Scientist: The target is thioredoxin: MSEQIKHISDASFEQDVVKSDKPVLLDFWAEWCGPCKMIAPILDEVAKDYGDKLQIAKINVDENQATPAKFGVRGIPTLILFKNGAVAAQKVGALSKSQLTAFLDSHL

The starting nanobody is: QVQLVESGGGLVQAGGSLRLSCAASGSTLSDYDMGWYRQAPGKQRELVAAILSSGSTHYADSVKGRFTLSRDNAKNTVYLQMNSLKPEDTAVYYCNVRLDKKYWGQGTQVTVSS

The two are predicted to dock like this:
Amino acid sequence: MSEQIKHISDASFEQDVVKSDKPVLLDFWAEWCGPCKMIAPILDEVAKDYGDKLQIAKINVDENQATPAKFGVRGIPTLILFKNGAVAAQKVGALSKSQLTAFLDSHL
Amino acid sequence: QVQLVESGGGLVQAGGSLRLSCAASGSTLSDYDMGWYRQAPGKQRELVAAILSSGSTHYADSVKGRFTLSRDNAKNTVYLQMNSLKPEDTAVYYCNVRLDKKYWGQGTQVTVSS
């Protein structure tokens, strides 16, 4: 289902994000990150709300170091929206659902 | 590049306290997730404490309740307050960004005598 959140890696980034047929919202996270845990249920809700319009993906920065470095990710959580394999927008820090929806609606 | 300088180490008796400082130039530290690391002789460097750009903190189990990490944005500095120090805390202490670590500084030596 398109509402399912993908867990990606440095190795799968090309296939899962660059070659994606639809926009990808990529969440950079780690197990010890409290604010990352706060937005996790929000991401689940947004995945359902946006359906086929959006793919949500997650990459663990402790296990995957190349992708965060490539995109200059300095802190987590960071959300980067990719369209046609390129960065369209990004946000650093935890967001409320309404903030995330506004962010997505302005860039989708 | 973020240039980071550690300071505040020294010799202290067990049970004592030290405050380490991590000062940055060329970049705003509040934009980065930061960590304090330590390396004892013959051991690998280990994460001691982390502070997210959001202000949230995380501590290794071995230092929980004894060490406190804080940030002073006006001074562009991160601090590690170390209380109730033990001989096993003896190490060189380093600060660095949590992501995309390119350089390590000289560190600051902490020696805890019994």

Where do they meet?

Colleague: At target loop residues W32, C33, V61, D62 and V73 through I76, and helix residues G34, P35, Q65 and P68. Numbering runs sequentially along each chain, not by an antibody scheme. Every structure and binding change here is computed, with no measurement to confirm it.

Scientist: Each trial mutates the incumbent, the best nanobody so far. If it acquires D33N in CDR1, which way does predicted binding move?

Colleague: Sharply downward. D33 lies against the target's G75 and hydrogen-bonds to the backbones of R74 and I76. With asparagine, no reliable binding arrangement emerges. The shapes are similar, so the carboxylate probably matters.

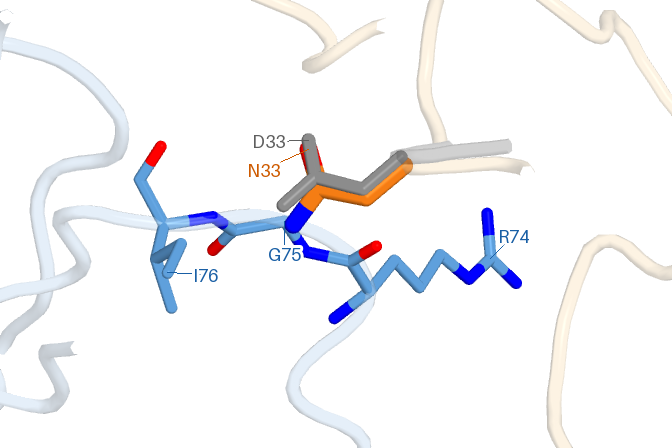
D33N overlaid on the earlier pose near target R74, G75 and I76, with the old side chain gray, the new orange and target residues blue. Throughout, dashed lines are the polar contacts of just the one model drawn; a bond that most other predictions lack is treated as absent in the text.

Scientist: Would you keep R98V, in CDR3, or drop it?

Colleague: Keep it; predicted binding improves, making this the incumbent. Valine gives up a salt bridge to target D62 but still rests on W32. Binder L47 now reaches W32 and L99 reaches I76, though D100 leaves A69. A compact side chain may let the hydrophobic surfaces settle together.

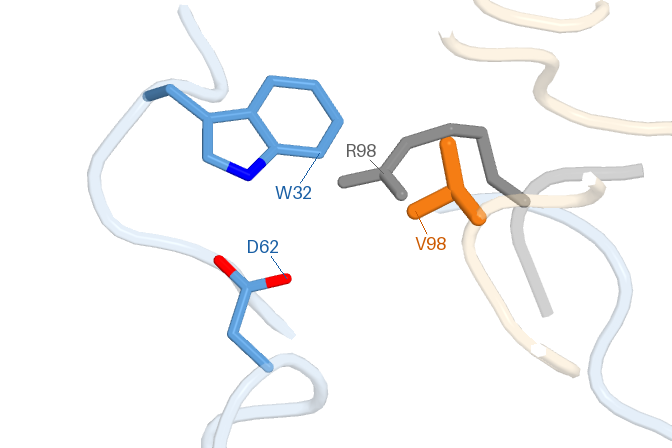
R98V beside target W32 and D62.

Scientist: Is L52Q in CDR2, with D100G in CDR3, better, worse or the same?

Colleague: Worse, by prediction. Glutamine retains leucine's contact with target W32 and trades P35 for a hydrogen bond to the I76 backbone. D100 has no stable contact, and glycine only grazes target Q65 and A69. Glycine might loosen the loop, but neither mutation is isolated.

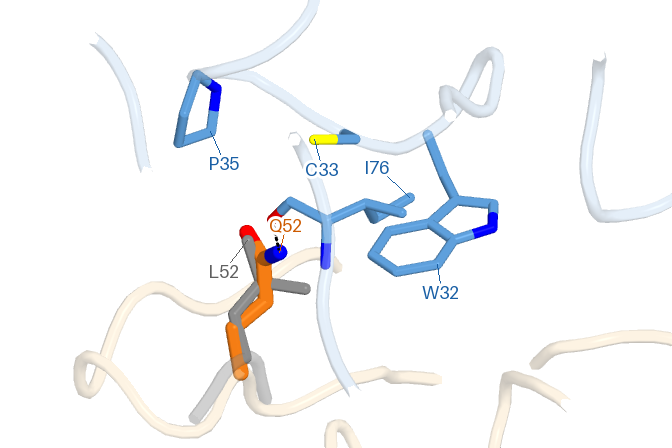
L52Q among target W32, P35 and I76.

Scientist: Is binding diminished by L52P with V98A?

Colleague: Yes, greatly, in the prediction, and the complex becomes uncertain. Both original residues touch target W32, and L52 also meets P35. Proline may distort CDR2, while alanine offers less surface to the tryptophan.

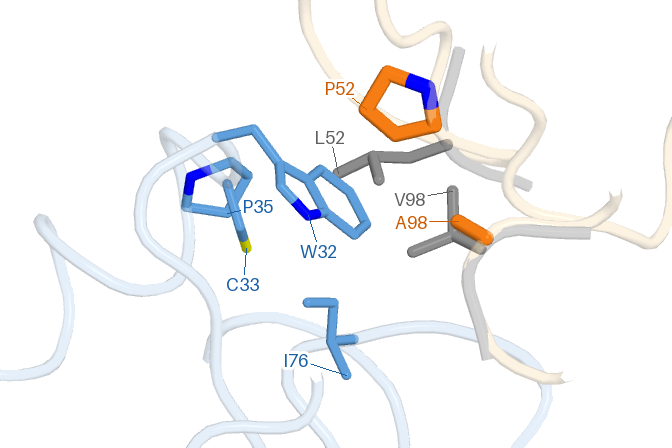
L52P and V98A around target W32 and P35.

Scientist: Suppose the incumbent takes D33N and, in CDR3, L99I. Where does binding go?

Colleague: Far down, most likely, with no dependable model of the complex. L99 normally nestles among target V61, P68 and V73 through I76. D33N alone already has this effect on the starting design, so we learn little about isoleucine.

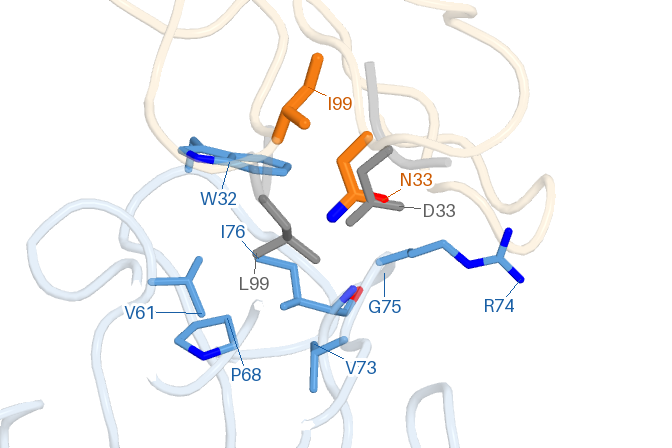
D33N and L99I near target V61, P68 and V73 through I76.

Scientist: Keep or drop D31Y, in CDR1?

Colleague: Drop it; computed binding suffers. Aspartate forms a salt bridge with target R74, whereas tyrosine only leans against it. The charge pairing seems worth more than the ring.

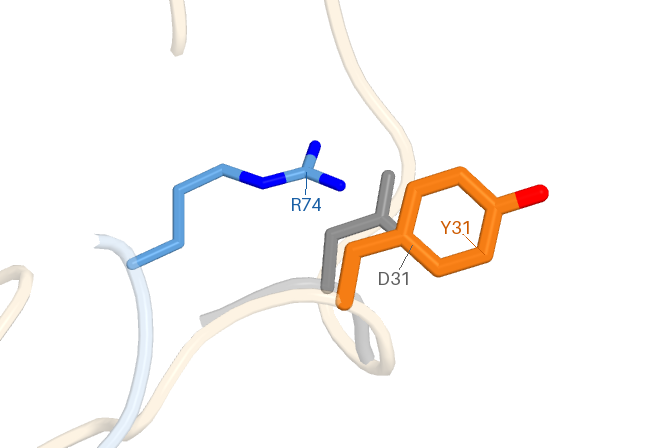
D31Y beside target R74.

Scientist: How does Y32N, next door, compare with the incumbent?

Colleague: About the same in predicted binding, so Y32 stays. Both side chains rest against target R74, suggesting that an aromatic ring is dispensable here.

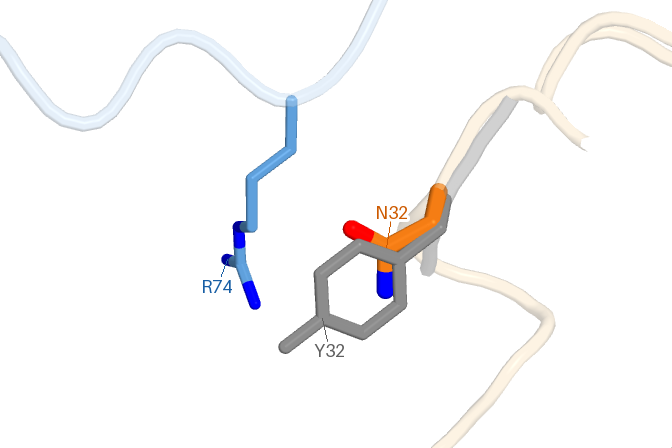
Y32N beside target R74.

Scientist: Does D31V with D33S diminish binding?

Colleague: Yes, the expected loss is large, and the nanobody has no convincing placement. Valine cannot make D31's salt bridge to target R74, and serine may be too short to replace D33 at the I76 backbone. Either could contribute.

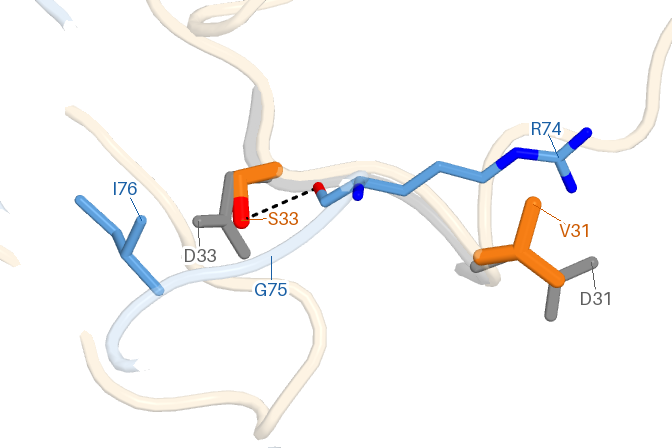
D31V and D33S along target R74, G75 and I76.

Scientist: If Y32N comes with D33G, which way does binding move?

Colleague: Steeply downward, as modelled, with no trustworthy complex. Y32N alone is tolerated, so suspicion falls on D33G, which removes the side chain lying along target G75 and I76.

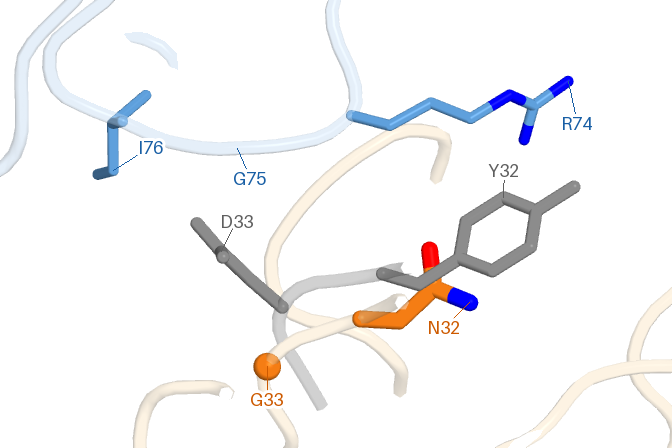
Y32N and D33G along target R74, G75 and I76.

Scientist: Would you keep L52D with S56F, both in CDR2?

Colleague: Drop them; predicted binding falls heavily and the docking is unresolved. L52 covers target W32 and P35, while S56 just brushes P35. Burying a charge there could be costly, and phenylalanine could crowd the proline.

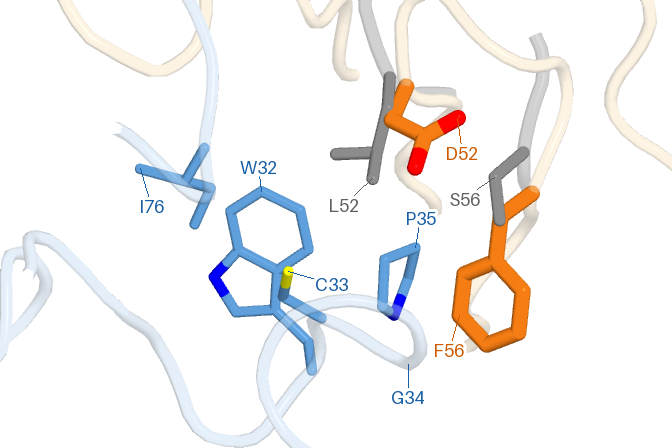
L52D and S56F near target W32 and P35.

Scientist: Is L52Q with its neighbor S53I better, worse or the same?

Colleague: Better, by prediction, and the pair enters the incumbent. Glutamine again holds target W32 and exchanges P35 for the I76 backbone hydrogen bond. Isoleucine lies against target R74, where serine makes no lasting contact. Since L52Q also appears in a losing pair, its companion evidently matters, but neither earns sole credit.

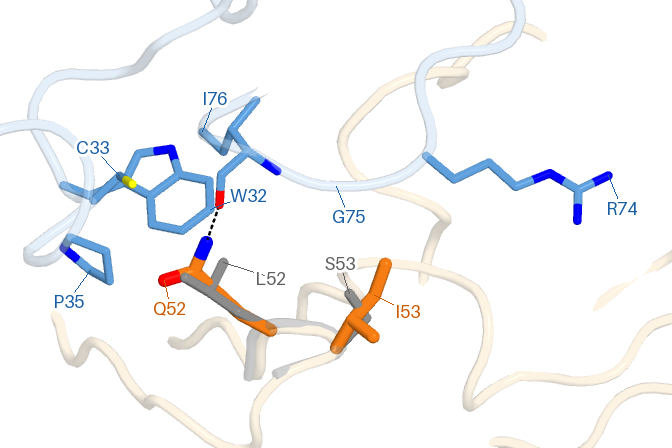
L52Q and S53I near target W32, P35, R74 and I76.

Scientist: Is binding diminished by Q52R with K101G, in CDR3?

Colleague: Yes, severely, the prediction says, and no clear binding mode remains. Arginine may be too long to reproduce Q52's bond to target I76. K101 only skims target D62 and Q65, though glycine could also unsettle CDR3.

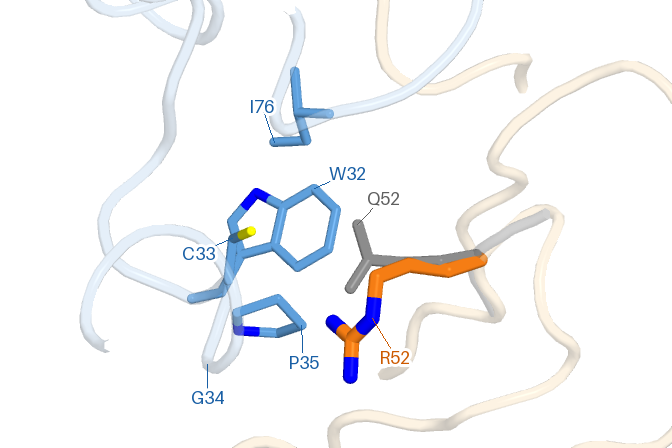
Q52R near target W32, P35 and I76.

Scientist: Give the incumbent Y32M and L99K. Which direction then?

Colleague: Far downward, most likely, with the fit left in doubt. Y32 touches and hydrogen-bonds to target R74 in this incumbent, but that position has tolerated change. The likelier cause is lysine's charge in the largely nonpolar patch that L99 fills.

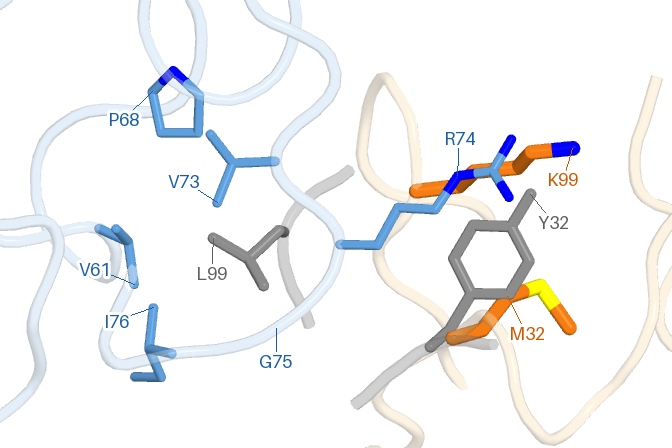
Y32M and L99K overlaid on the earlier pose near target V61, P68 and V73 through I76.

Scientist: Keep or drop S56G with L99I?

Colleague: Drop them; modelled binding is much weaker. Glycine loses serine's faint contact with target P35. Isoleucine still meets target V61, P68, V73 and R74, but misses G75 and I76. Leucine's branching may suit the patch better, although S56G could share the blame.

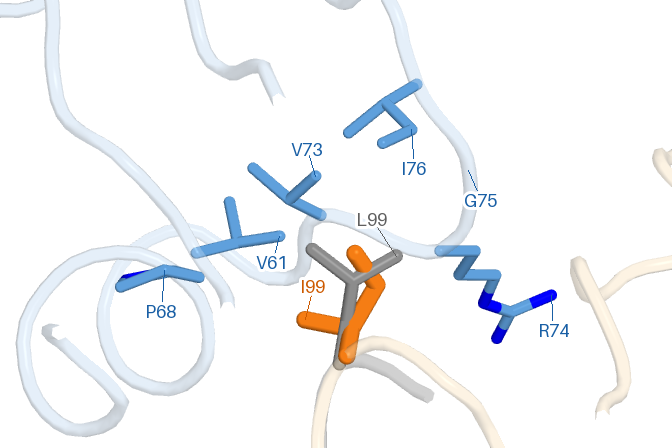
L99I among target V61, P68 and V73 through I76.

Scientist: How does S54D with H58Y, both in CDR2, compare?

Colleague: Predicted binding is better, so this becomes the incumbent. Aspartate lightly touches target P35, where serine has no regular partner. Tyrosine replaces histidine against target W32, perhaps offering a broader ring. The contacts change too little to explain the gain or assign it.

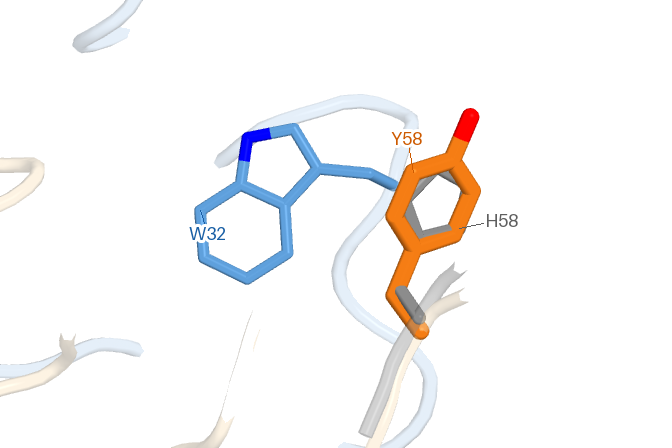
H58Y beside target W32.

Scientist: Does Q52R by itself diminish binding?

Colleague: Yes, the computed drop is large. Arginine touches target W32 and P35 but loses the I76 hydrogen bond. Binder S56 leaves P35, while I53 regains R74 and K101 meets Q65. Leucine manages without that bond, so arginine's bulk or charge probably contributes.

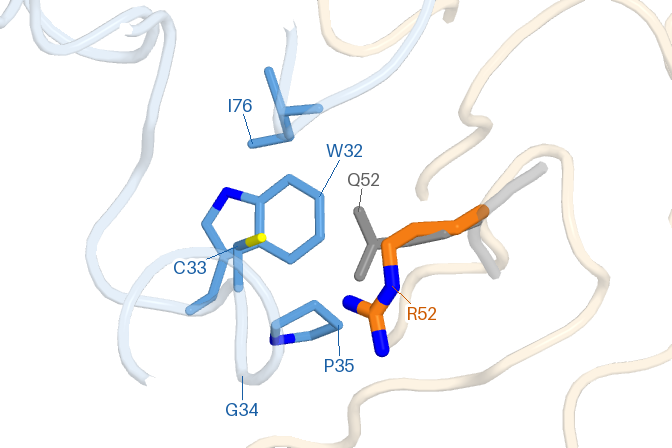
Q52R among target W32, P35 and I76.

Scientist: Which design is best overall?

Colleague: The one carrying R98V, L52Q, S53I, S54D and H58Y. It is predicted to bind far better than the start, with a confidently modelled interface: QVQLVESGGGLVQAGGSLRLSCAASGSTLSDYDMGWYRQAPGKQRELVAAIQIDGSTYYADSVKGRFTLSRDNAKNTVYLQMNSLKPEDTAVYYCNVVLDKKYWGQGTQVTVSS

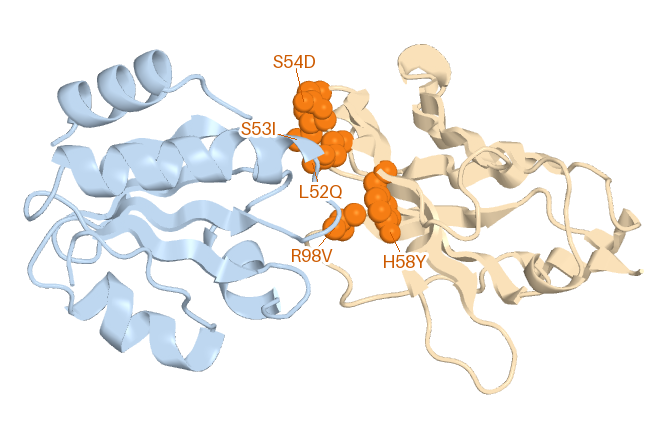
The final complex, target pale blue and binder pale orange, with side chains changed from the start as orange spheres.

Scientist: So what does this target want?

Colleague: The predictions favor three features. Along target R74 to I76, the binder needs aspartate at 33 for backbone hydrogen bonding and prefers aspartate at 31 for the salt bridge, while 32 is more forgiving. Around target W32, they favor uncharged side chains: L47, A50, Y58, a compact V98, and Q52, which also bonds to the I76 backbone. In the patch formed by target V61, P68 and V73 through I76, they favor leucine at 99.

I53 and D54 arrive in improving pairs but hold no firm contacts in the final model. Avoid replacing D33, losing the charge at 31 or putting arginine at 52. Aspartate or proline at 52, and lysine or isoleucine at 99, also look unfavorable, though that evidence comes only from paired mutations.